# Side-chain replacements in a minibinder against a DUF3108 domain-containing protein

The target was a DUF3108 domain-containing protein from Actinomycetes.

Target sequence: MAMATLRHGVIEYRGDRGLRGHERWSISIDQDGTRTLSAHCRMFDTRIERWVVHSVDERMRPLRSFISHRQQGRFLGEGRFWFTPGLLSGHSHTPSGVVTQQVRVDGPIDFFVPHAVAGDSWITPACVRHGAWHPVRHGYASSLLADGSTGPLIEHHANLRLRYVGQEQVRVPAGEFTTAHIVVSVQPGVEEHLWVTDDAFVMLVKLRSDRLATTYVLTELVEEEVWPATPTHP

Starting binder sequence: GYMTKEDLKKFDEAREELRETQEKAKADGSDVEYVLYVFINEDGDTLMAVSPADDEELVEEGKKEGYEVLTTFVEV

Modelled complex:
Amino acid sequence: MAMATLRHGVIEYRGDRGLRGHERWSISIDQDGTRTLSAHCRMFDTRIERWVVHSVDERMRPLRSFISHRQQGRFLGEGRFWFTPGLLSGHSHTPSGVVTQQVRVDGPIDFFVPHAVAGDSWITPACVRHGAWHPVRHGYASSLLADGSTGPLIEHHANLRLRYVGQEQVRVPAGEFTTAHIVVSVQPGVEEHLWVTDDAFVMLVKLRSDRLATTYVLTELVEEEVWPATPTHP
Amino acid sequence: GYMTKEDLKKFDEAREELRETQEKAKADGSDVEYVLYVFINEDGDTLMAVSPADDEELVEEGKKEGYEVLTTFVEV
């Protein structure tokens, strides 16, 4: 059986008081191991739409991103981000003007959170699975606020810590999955729980954010090949 | 980490200062490029300053106080 090189689906944002939104996402994996996420996120409560294209290399380290968002048809901002050894660069059109950013990094950049939940799971490959909390030194996000509503602008997660909890069987509307359970602490007392597949996609099955009072669940999943077979005829 | 609303307000004020400083420089015929420096120390504390992009004195004074440049912002 040929390996799936494309997955796409839907993640619902289920708030404690009702449905907050959803995203339609896809992830493709190239022959060189580059993964590219695209996502269209809709936040029903704030009427924000966000479009994300985010790529990582074979080691799951960020390569490039594009993020654009609007609210009720009004432009909220958009930005491009690219990653070279020791440097994260950004160019953003914000409501108050055009901004460029440069972040010098002493070492590899571990992740960049694009605020499409299907891509936020790509923080988890940085987790060492010894079961203790450990820091991540070079983690970044595309928004100054946790809900992804600013910029997009680069934010540094200087105090981010990860912990591998273990393997869990998780049931969501899209099915039942064997997952790795990883906890992220972005500051003391603030934790997010992620349940991801242990495969090349590092696919988010479920995420719980107490800060946002929201549970994110995979509700649809399709697997296919990026390039269908060549027609054989005539 | 993510900002509080108060932190975001301070950041937005610093961006406005940067924008005003750069516009005034252009109006005065200067080709000096200004940036908003964000500095960080070992404890994770940050400081912000608007200054010329090549302000080596500011960077050196930061080092004496235990601060390194974390990022720079340029308004266009």

All structures and outcomes described here were computed predictions, and real binding may differ.

## Trial 1: Glu75→Asn and Val76→Leu

With Glu75→Asn and Val76→Leu at its C-terminus, the binder was predicted to bind more weakly. In the parent sequence, the best design so far, Val76 lay against target Val98 and shared a backbone hydrogen bond with it, while Glu75 only grazed target Val98 and Val99. The variant could not be placed reliably, so its contacts offered no explanation, and neither replacement was kept.

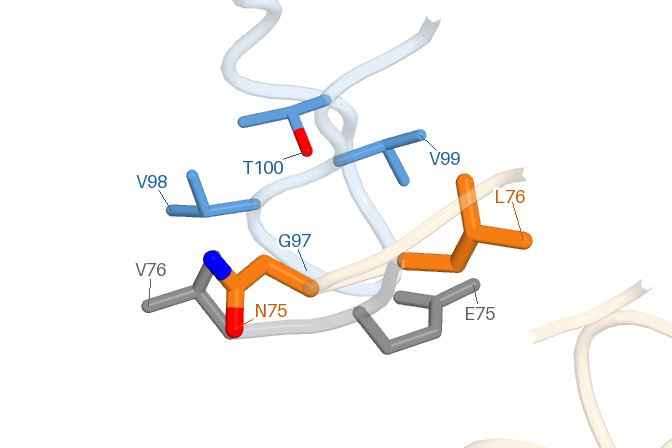
Val76→Leu and Glu75→Asn laid onto the parent's pose, with old side chains in gray, new ones in orange, and target Gly97 to Thr100 in blue. Here and below, any dashes link polar atoms that lie close in one sampled model; only those that persist from model to model count as bonds in the text.

## Trial 2: Tyr2→Leu

The modelled interface deteriorated with Tyr2→Leu in the binder's N-terminal loop. The tyrosine had hydrogen-bonded to target His115 and nestled among target Ala141, Ser143, Leu145, Ala146 and His157. No dependable pose emerged for the variant, but leucine lacks both the aromatic ring and the hydroxyl that probably suited this partly polar pocket. Tyr2 stayed.

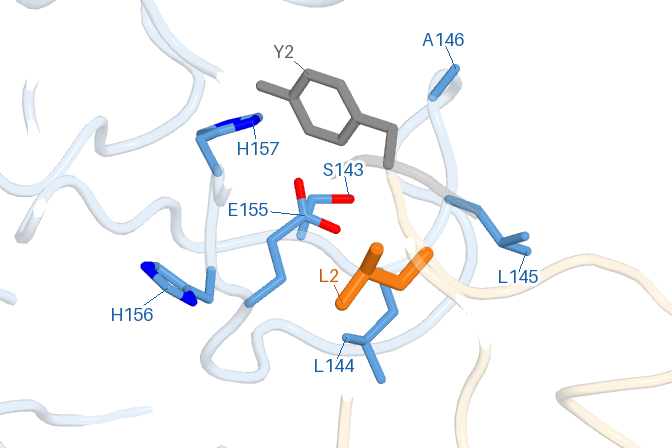
Tyr2→Leu beside target Ser143 to Ala146 and Glu155 to His157.

## Trial 3: Thr72→Ser

Thr72→Ser, which removed a methyl group from the binder's third strand, left predicted binding about the same. The pose shifted, and position 72 lost its backbone hydrogen bond with target Gln102. Binder Gly1, Tyr2 and Arg15 also lost hydrogen bonds, whereas binder Glu68 gained one to target His156 and binder Leu70 settled against target Val103 and Ile154. The gains and losses may have balanced, and the parent sequence was retained.

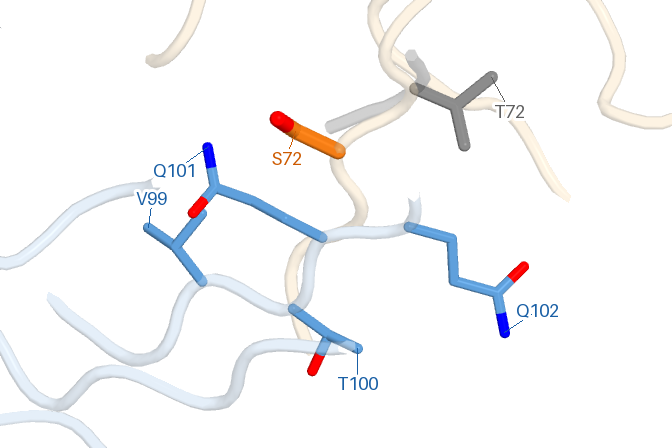
Thr72→Ser alongside target Val99 to Gln102.

## Trial 4: Gly1→Asp and Glu75→Asn

Combining Gly1→Asp with Glu75→Asn gave a design predicted to bind more weakly. Binder Gly1 had formed a backbone hydrogen bond with target His156, while Glu75 had made only glancing contact. The variant's position on the target was uncertain, and the loss could not be assigned to either replacement. Both were dropped.

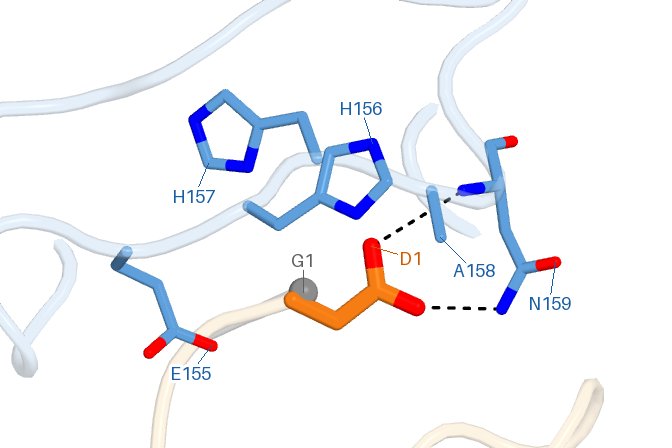
Gly1→Asp near target Glu155 to Asn159.

## Trial 5: Glu75→Lys

Glu75→Lys reversed a charge on the binder's third strand, and the modelled interface deteriorated. The glutamate's light contact with target Val98 and Val99 did not explain this, and the lysine variant had no trustworthy pose. The negative charge may have mattered in a way that direct contacts did not reveal. Glu75 remained.

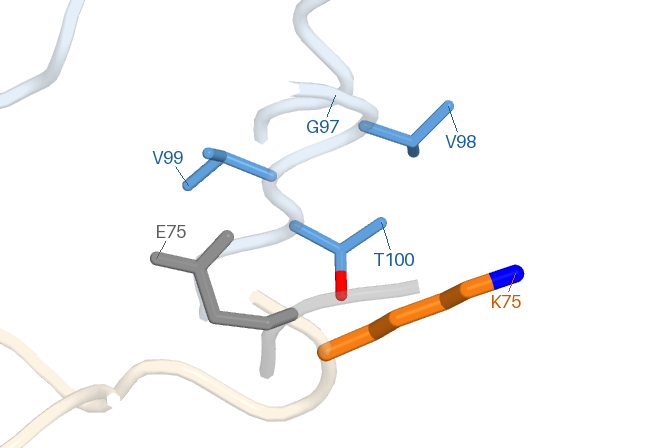
Glu75→Lys next to target Gly97 to Thr100.

## Trial 6: Ile40→Thr and Gly44→Asp

With Ile40→Thr in its first strand and Gly44→Asp in its second, the binder was predicted to bind far more tightly. Thr40, like the isoleucine, only brushed target His156 and Ala158. Asp44 came just within reach of target His156 and Asn159, whereas glycine had made no consistent contact.

Elsewhere, binder Glu68 gained hydrogen bonds to target Tyr140 and His156 and packed against that histidine, while binder Leu70 and Phe73 lost some packing. More polar side chains may have suited this polar patch, but such light contacts did not explain so large a gain, and neither replacement was tested alone. Both entered the parent sequence.

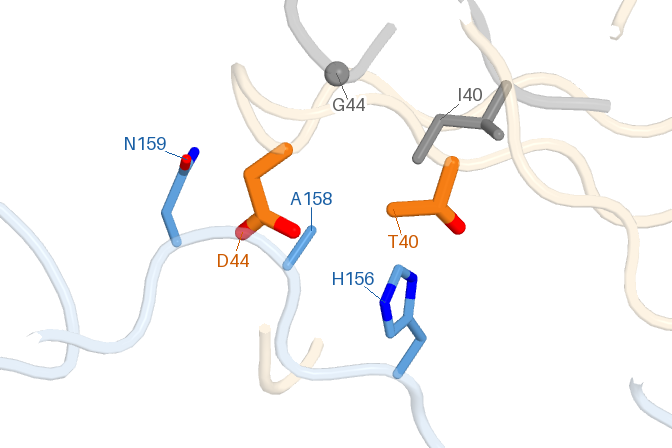
Ile40→Thr and Gly44→Asp with target His156, Ala158 and Asn159.

## Trial 7: Gly1→Lys

Predicted binding was essentially unchanged by Gly1→Lys. The residue's backbone hydrogen bond moved from target His156 to target Val186. Binder Tyr2 likewise exchanged contacts with target His115 and Ala141 for ones with target Val186 and Gln187. The N-terminus seemed to have found a comparable arrangement, and Gly1 was retained.

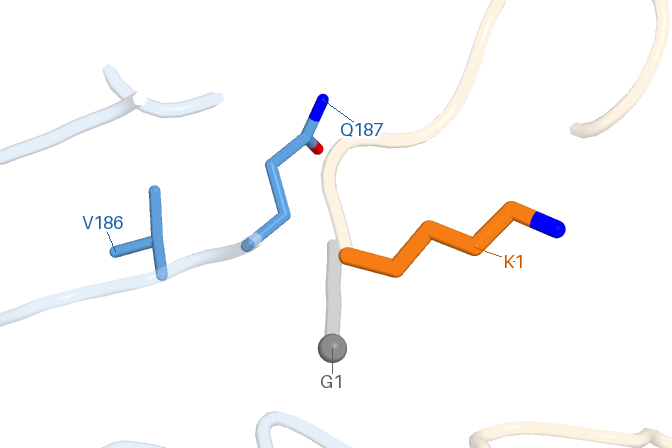
Gly1→Lys near target Val186 and Gln187, with the old binder laid onto the new pose.

## Trial 8: Asp44→Tyr

The modelled interface deteriorated sharply with Asp44→Tyr. Aspartate had sat at the fringe of target His156 and Asn159, and the tyrosine variant could not be positioned with confidence. Since both glycine and aspartate had been accommodated, a plausible inference was that the large ring did not fit. Asp44 stayed.

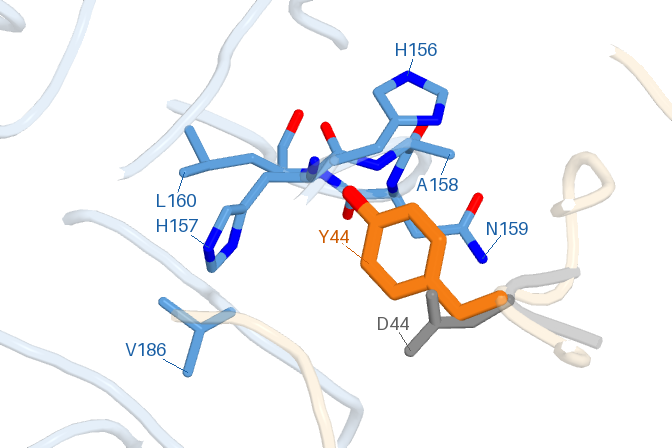
Asp44→Tyr laid onto the parent's pose, with target His156 to Leu160 and Val186.

## Trial 9: Glu42→Ile

After Glu42→Ile, in the loop between its first two strands, the binder was predicted to bind more tightly. Glutamate had formed a salt bridge with target Arg137 and a hydrogen bond from its backbone to target Asn159. Isoleucine gave up the salt bridge, kept the hydrogen bond and added packing against Asn159. Salt bridges exposed to water often contribute little, so the closer fit may have been worth more than the charge pair. Ile42 was carried forward.

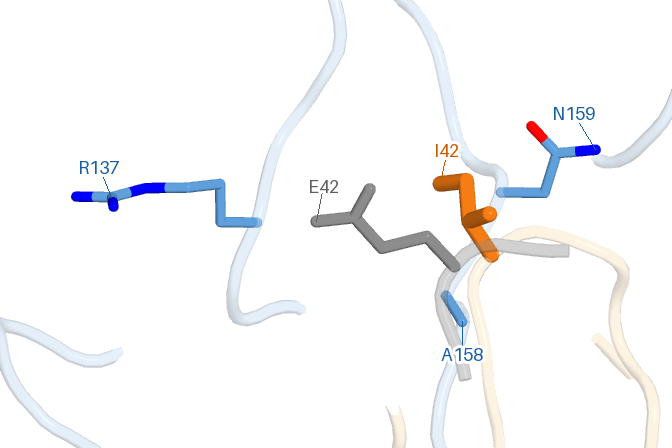
Glu42→Ile with target Arg137, Ala158 and Asn159.

## Trial 10: Tyr2→Arg

The Tyr2→Arg variant was predicted to bind more weakly. Arginine made hydrogen bonds with target Glu155 and Val186 and still rested on Val186, but it abandoned the tyrosine's contacts with target His115, Ala141, Leu145, Ala146 and His157. Binder Gly1 also lost its backbone bond to target His156. Like leucine, this flexible, charged side chain apparently could not stand in for the ring, and it was discarded.

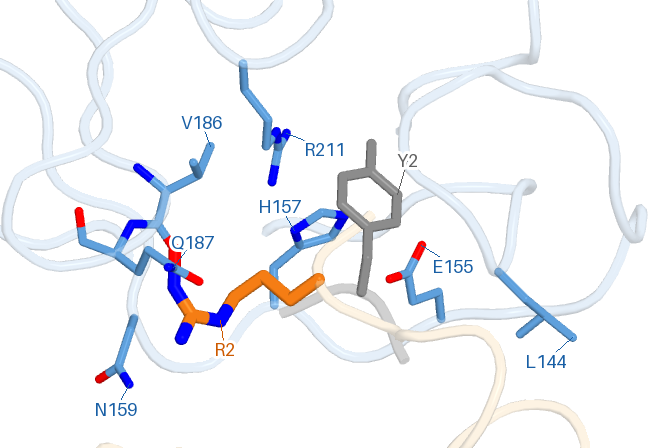
Tyr2→Arg amid target residues including Leu144, Glu155, His157 and Val186.

## Trial 11: Gly1→Met and Glu68→Asn

Together, Gly1→Met and Glu68→Asn made the modelled interface deteriorate greatly. Met1 preserved the backbone bond to target His156. On the binder's third strand, Asn68 also held on to target His156 but lacked the glutamate's hydrogen bonds to target His138 and Tyr140. Bonds from binder Arg15 to target Thr94 and from binder Ile42 to target Asn159 disappeared too. The trial did not show which replacement or lost contact mattered most, and the parent sequence stood.

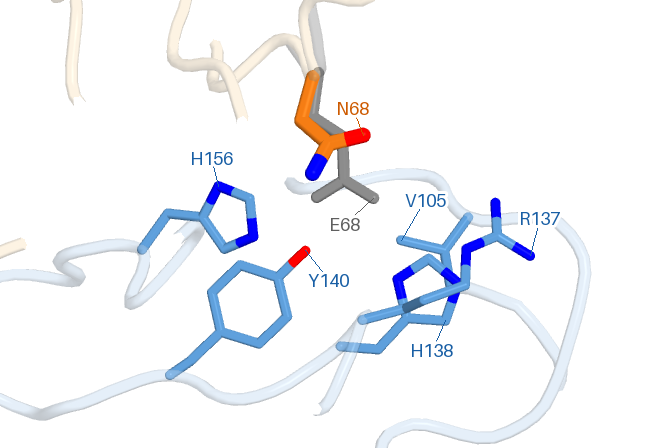
Glu68→Asn near target Arg137, His138, Tyr140 and His156.

## Trial 12: Tyr2→Leu and Thr72→Arg

A design carrying Tyr2→Leu and Thr72→Arg was predicted to bind far more weakly. In the parent sequence, Tyr2 occupied the pocket by target His115 and Thr72 leaned on target Gln101, but the variant yielded no reliable pose. Leu2 had already been unfavorable alone, so it probably contributed, while the share due to Arg72 was unknown. Neither was kept.

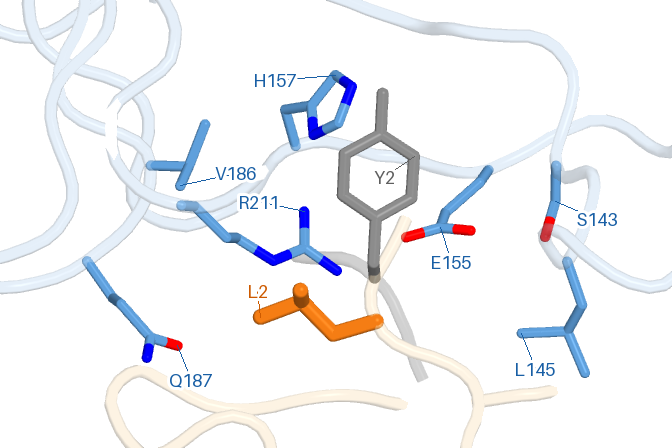
Tyr2→Leu with target residues including Ser143, Leu145, His157 and Val186.

## Trial 13: Leu70→Ile

The modelled interface improved with Leu70→Ile in the binder's third strand. Isoleucine retained the leucine's packing against target Gln101, Val103 and Ile154 and extended it to target Glu155. Binder Asp44 gained a hydrogen bond to target Gln187, although binder Leu8, Glu68 and Thr71 gave up contacts. Isoleucine branches close to the backbone, a shape that favors strands and may also have fitted this patch better. Ile70 joined the parent sequence.

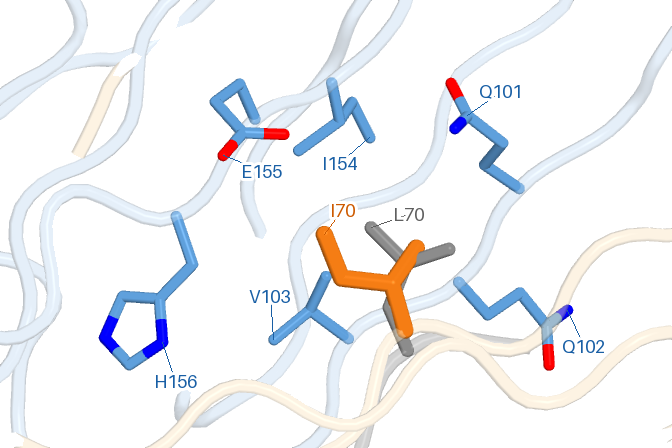
Leu70→Ile with target Gln101 to Val103 and Ile154 to His156.

## Trial 14: Val69→Tyr

With Val69→Tyr, the binder was predicted to bind much more weakly. Valine had only skimmed target Gln102 and Val103, whereas tyrosine lay against target His156 and Ala158. New contacts formed along the binder's third strand, but binder Tyr2, Asp44 and Glu68 lost their links to target Val186, Gln187 and Tyr140, respectively. Accommodating the ring may have displaced the strand at a cost to the wider interface. Val69 remained.

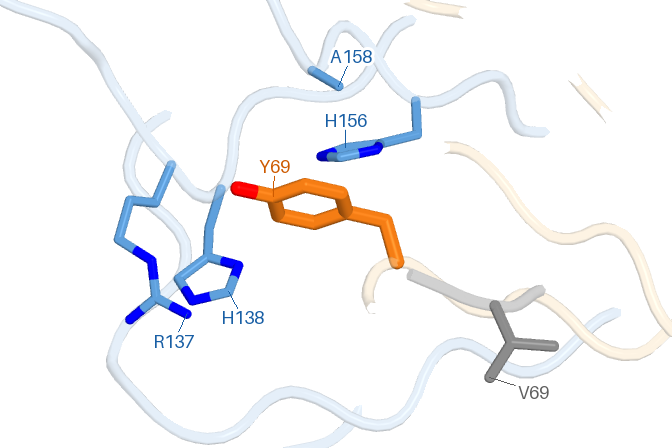
Val69→Tyr near target Arg137, His138, His156 and Ala158, with the old binder laid onto the new pose.

## Trial 15: Ile70→Val

Ile70→Val made little difference to predicted binding. The shorter side chain no longer reached target Glu155 but still covered target Gln101, Val103 and Ile154. Binder Thr72 gained a hydrogen bond to target Gln101, while binder Asp44 and Glu68 lost theirs to target Gln187 and Tyr140. A nonpolar side chain branched near the backbone seemed sufficient, though the parent sequence kept Ile70.

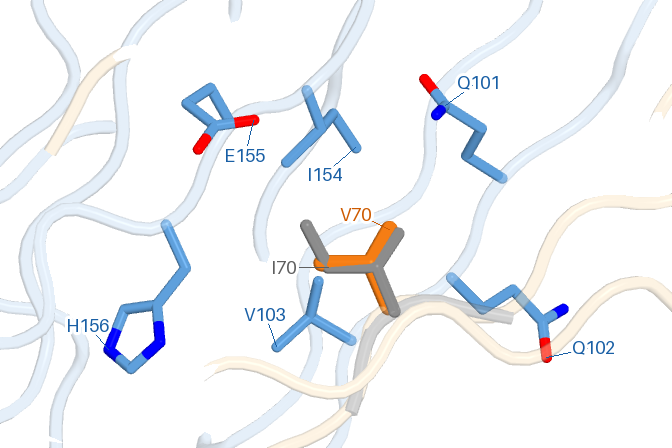
Ile70→Val beside target Gln101 to Val103 and Ile154 to His156.

## Trial 16: Ile70→Asn

Ile70→Asn caused the modelled interface to deteriorate severely. Asparagine left target Gln101, Val103, Ile154 and Glu155 to hydrogen-bond and pack with target His156. Binder Asp44 and Glu68 lost the same bonds as in the valine variant, so those losses were unlikely to be the cause. More probably, a polar amide could not replace the hydrophobic contact with target Val103 and Ile154. Ile70 stayed.

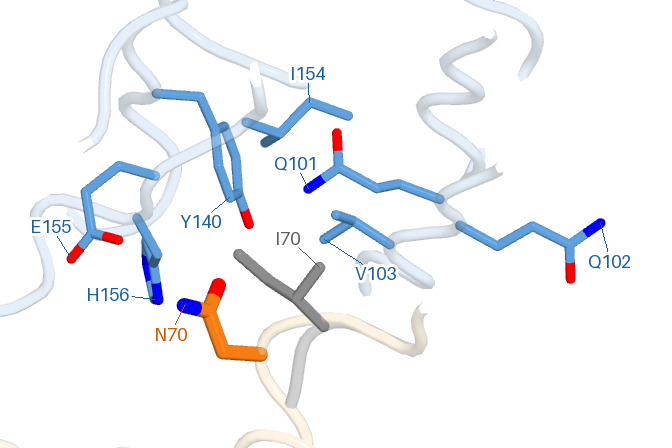
Ile70→Asn with target residues including Gln101, Val103, Ile154 and His156.

## Trial 17: Arg15→Met and Glu68→Ser

The pairing of Arg15→Met and Glu68→Ser produced a binder predicted to bind more tightly. In its first helix, Arg15 had hydrogen-bonded to target Thr94 and Ser96. Methionine instead made nonpolar contact with target Val99, while binder Arg19 gained packing and a hydrogen bond with target Ser96.

Ser68 kept the hydrogen bond to target His156 but lost the packing there and the bond to target Tyr140, suggesting that those contacts were dispensable. Neither replacement could be credited alone, and both were carried forward.

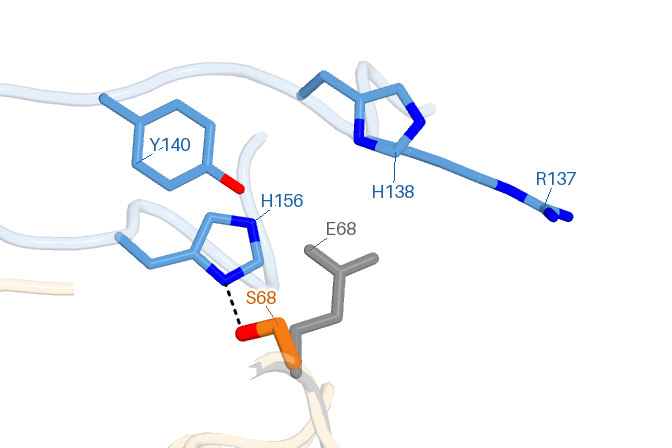
Glu68→Ser near target Arg137, His138, Tyr140 and His156.

## Trial 18: Val69→Tyr and Phe73→Ser

Predicted binding held roughly steady with Val69→Tyr and Phe73→Ser. This time Tyr69, like the valine, stayed loosely beside target Gln102 and Val103, so its earlier penalty appeared to depend on the surrounding sequence. Ser73 kept the backbone bond with target Thr100 but lost the ring's packing on target Thr100 and Gln102. Binder Thr40 and Thr72 gained contacts as binder Met15 and Arg19 lost some. The pair was not adopted.

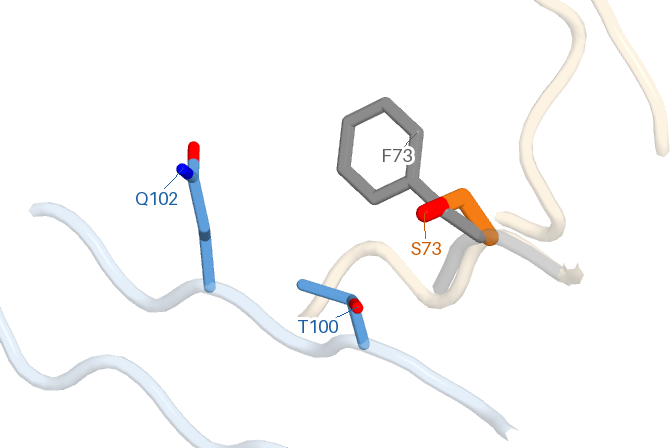
Phe73→Ser beside target Thr100 and Gln102.

## The best design

The best design came from trial 17 and was predicted to bind far more tightly than the start, through a confidently modelled interface. It carried Arg15→Met, Ile40→Thr, Glu42→Ile, Gly44→Asp, Glu68→Ser and Leu70→Ile.

Final binder sequence: GYMTKEDLKKFDEAMEELRETQEKAKADGSDVEYVLYVFTNIDDDTLMAVSPADDEELVEEGKKEGYSVITTFVEV

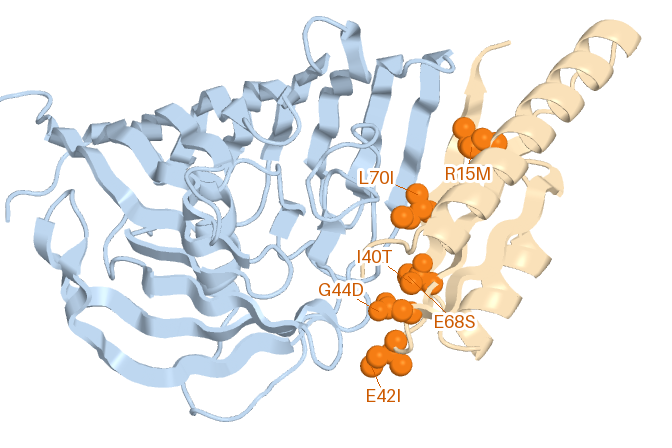
The whole final complex, with the target in pale blue, the binder in pale orange and the side chains that differ from the start as orange spheres.

## What this target wants from a binder

The predictions favored tyrosine at binder position 2, hydrogen-bonded to target His115 and His157 and surrounded by nonpolar side chains. Nearby, binder Met3, Leu8 and Phe11 covered target Leu144, Leu145 and Leu153, although these binder positions were never varied.

They also favored a binder strand paired with the target's, through backbone bonds from binder Thr71, Phe73 and Glu75 to target Gln102, Thr100 and Val98. Binder position 70 did best with isoleucine or valine against target Val103 and Ile154. Around these anchors, the preferred binder residues were Ile42 against target Asn159, the small polar pair Thr40 and Asp44, and Met15 on target Val99 combined with Ser68 bonded to target His156.

The predictions disfavored leucine or arginine at binder position 2, tyrosine at 44, asparagine at 70 and lysine at 75, while tyrosine at 69 was costly in one setting and brought no gain in another. At positions 2 and 70, new hydrogen bonds did not make up for the loss of a well-fitted side chain.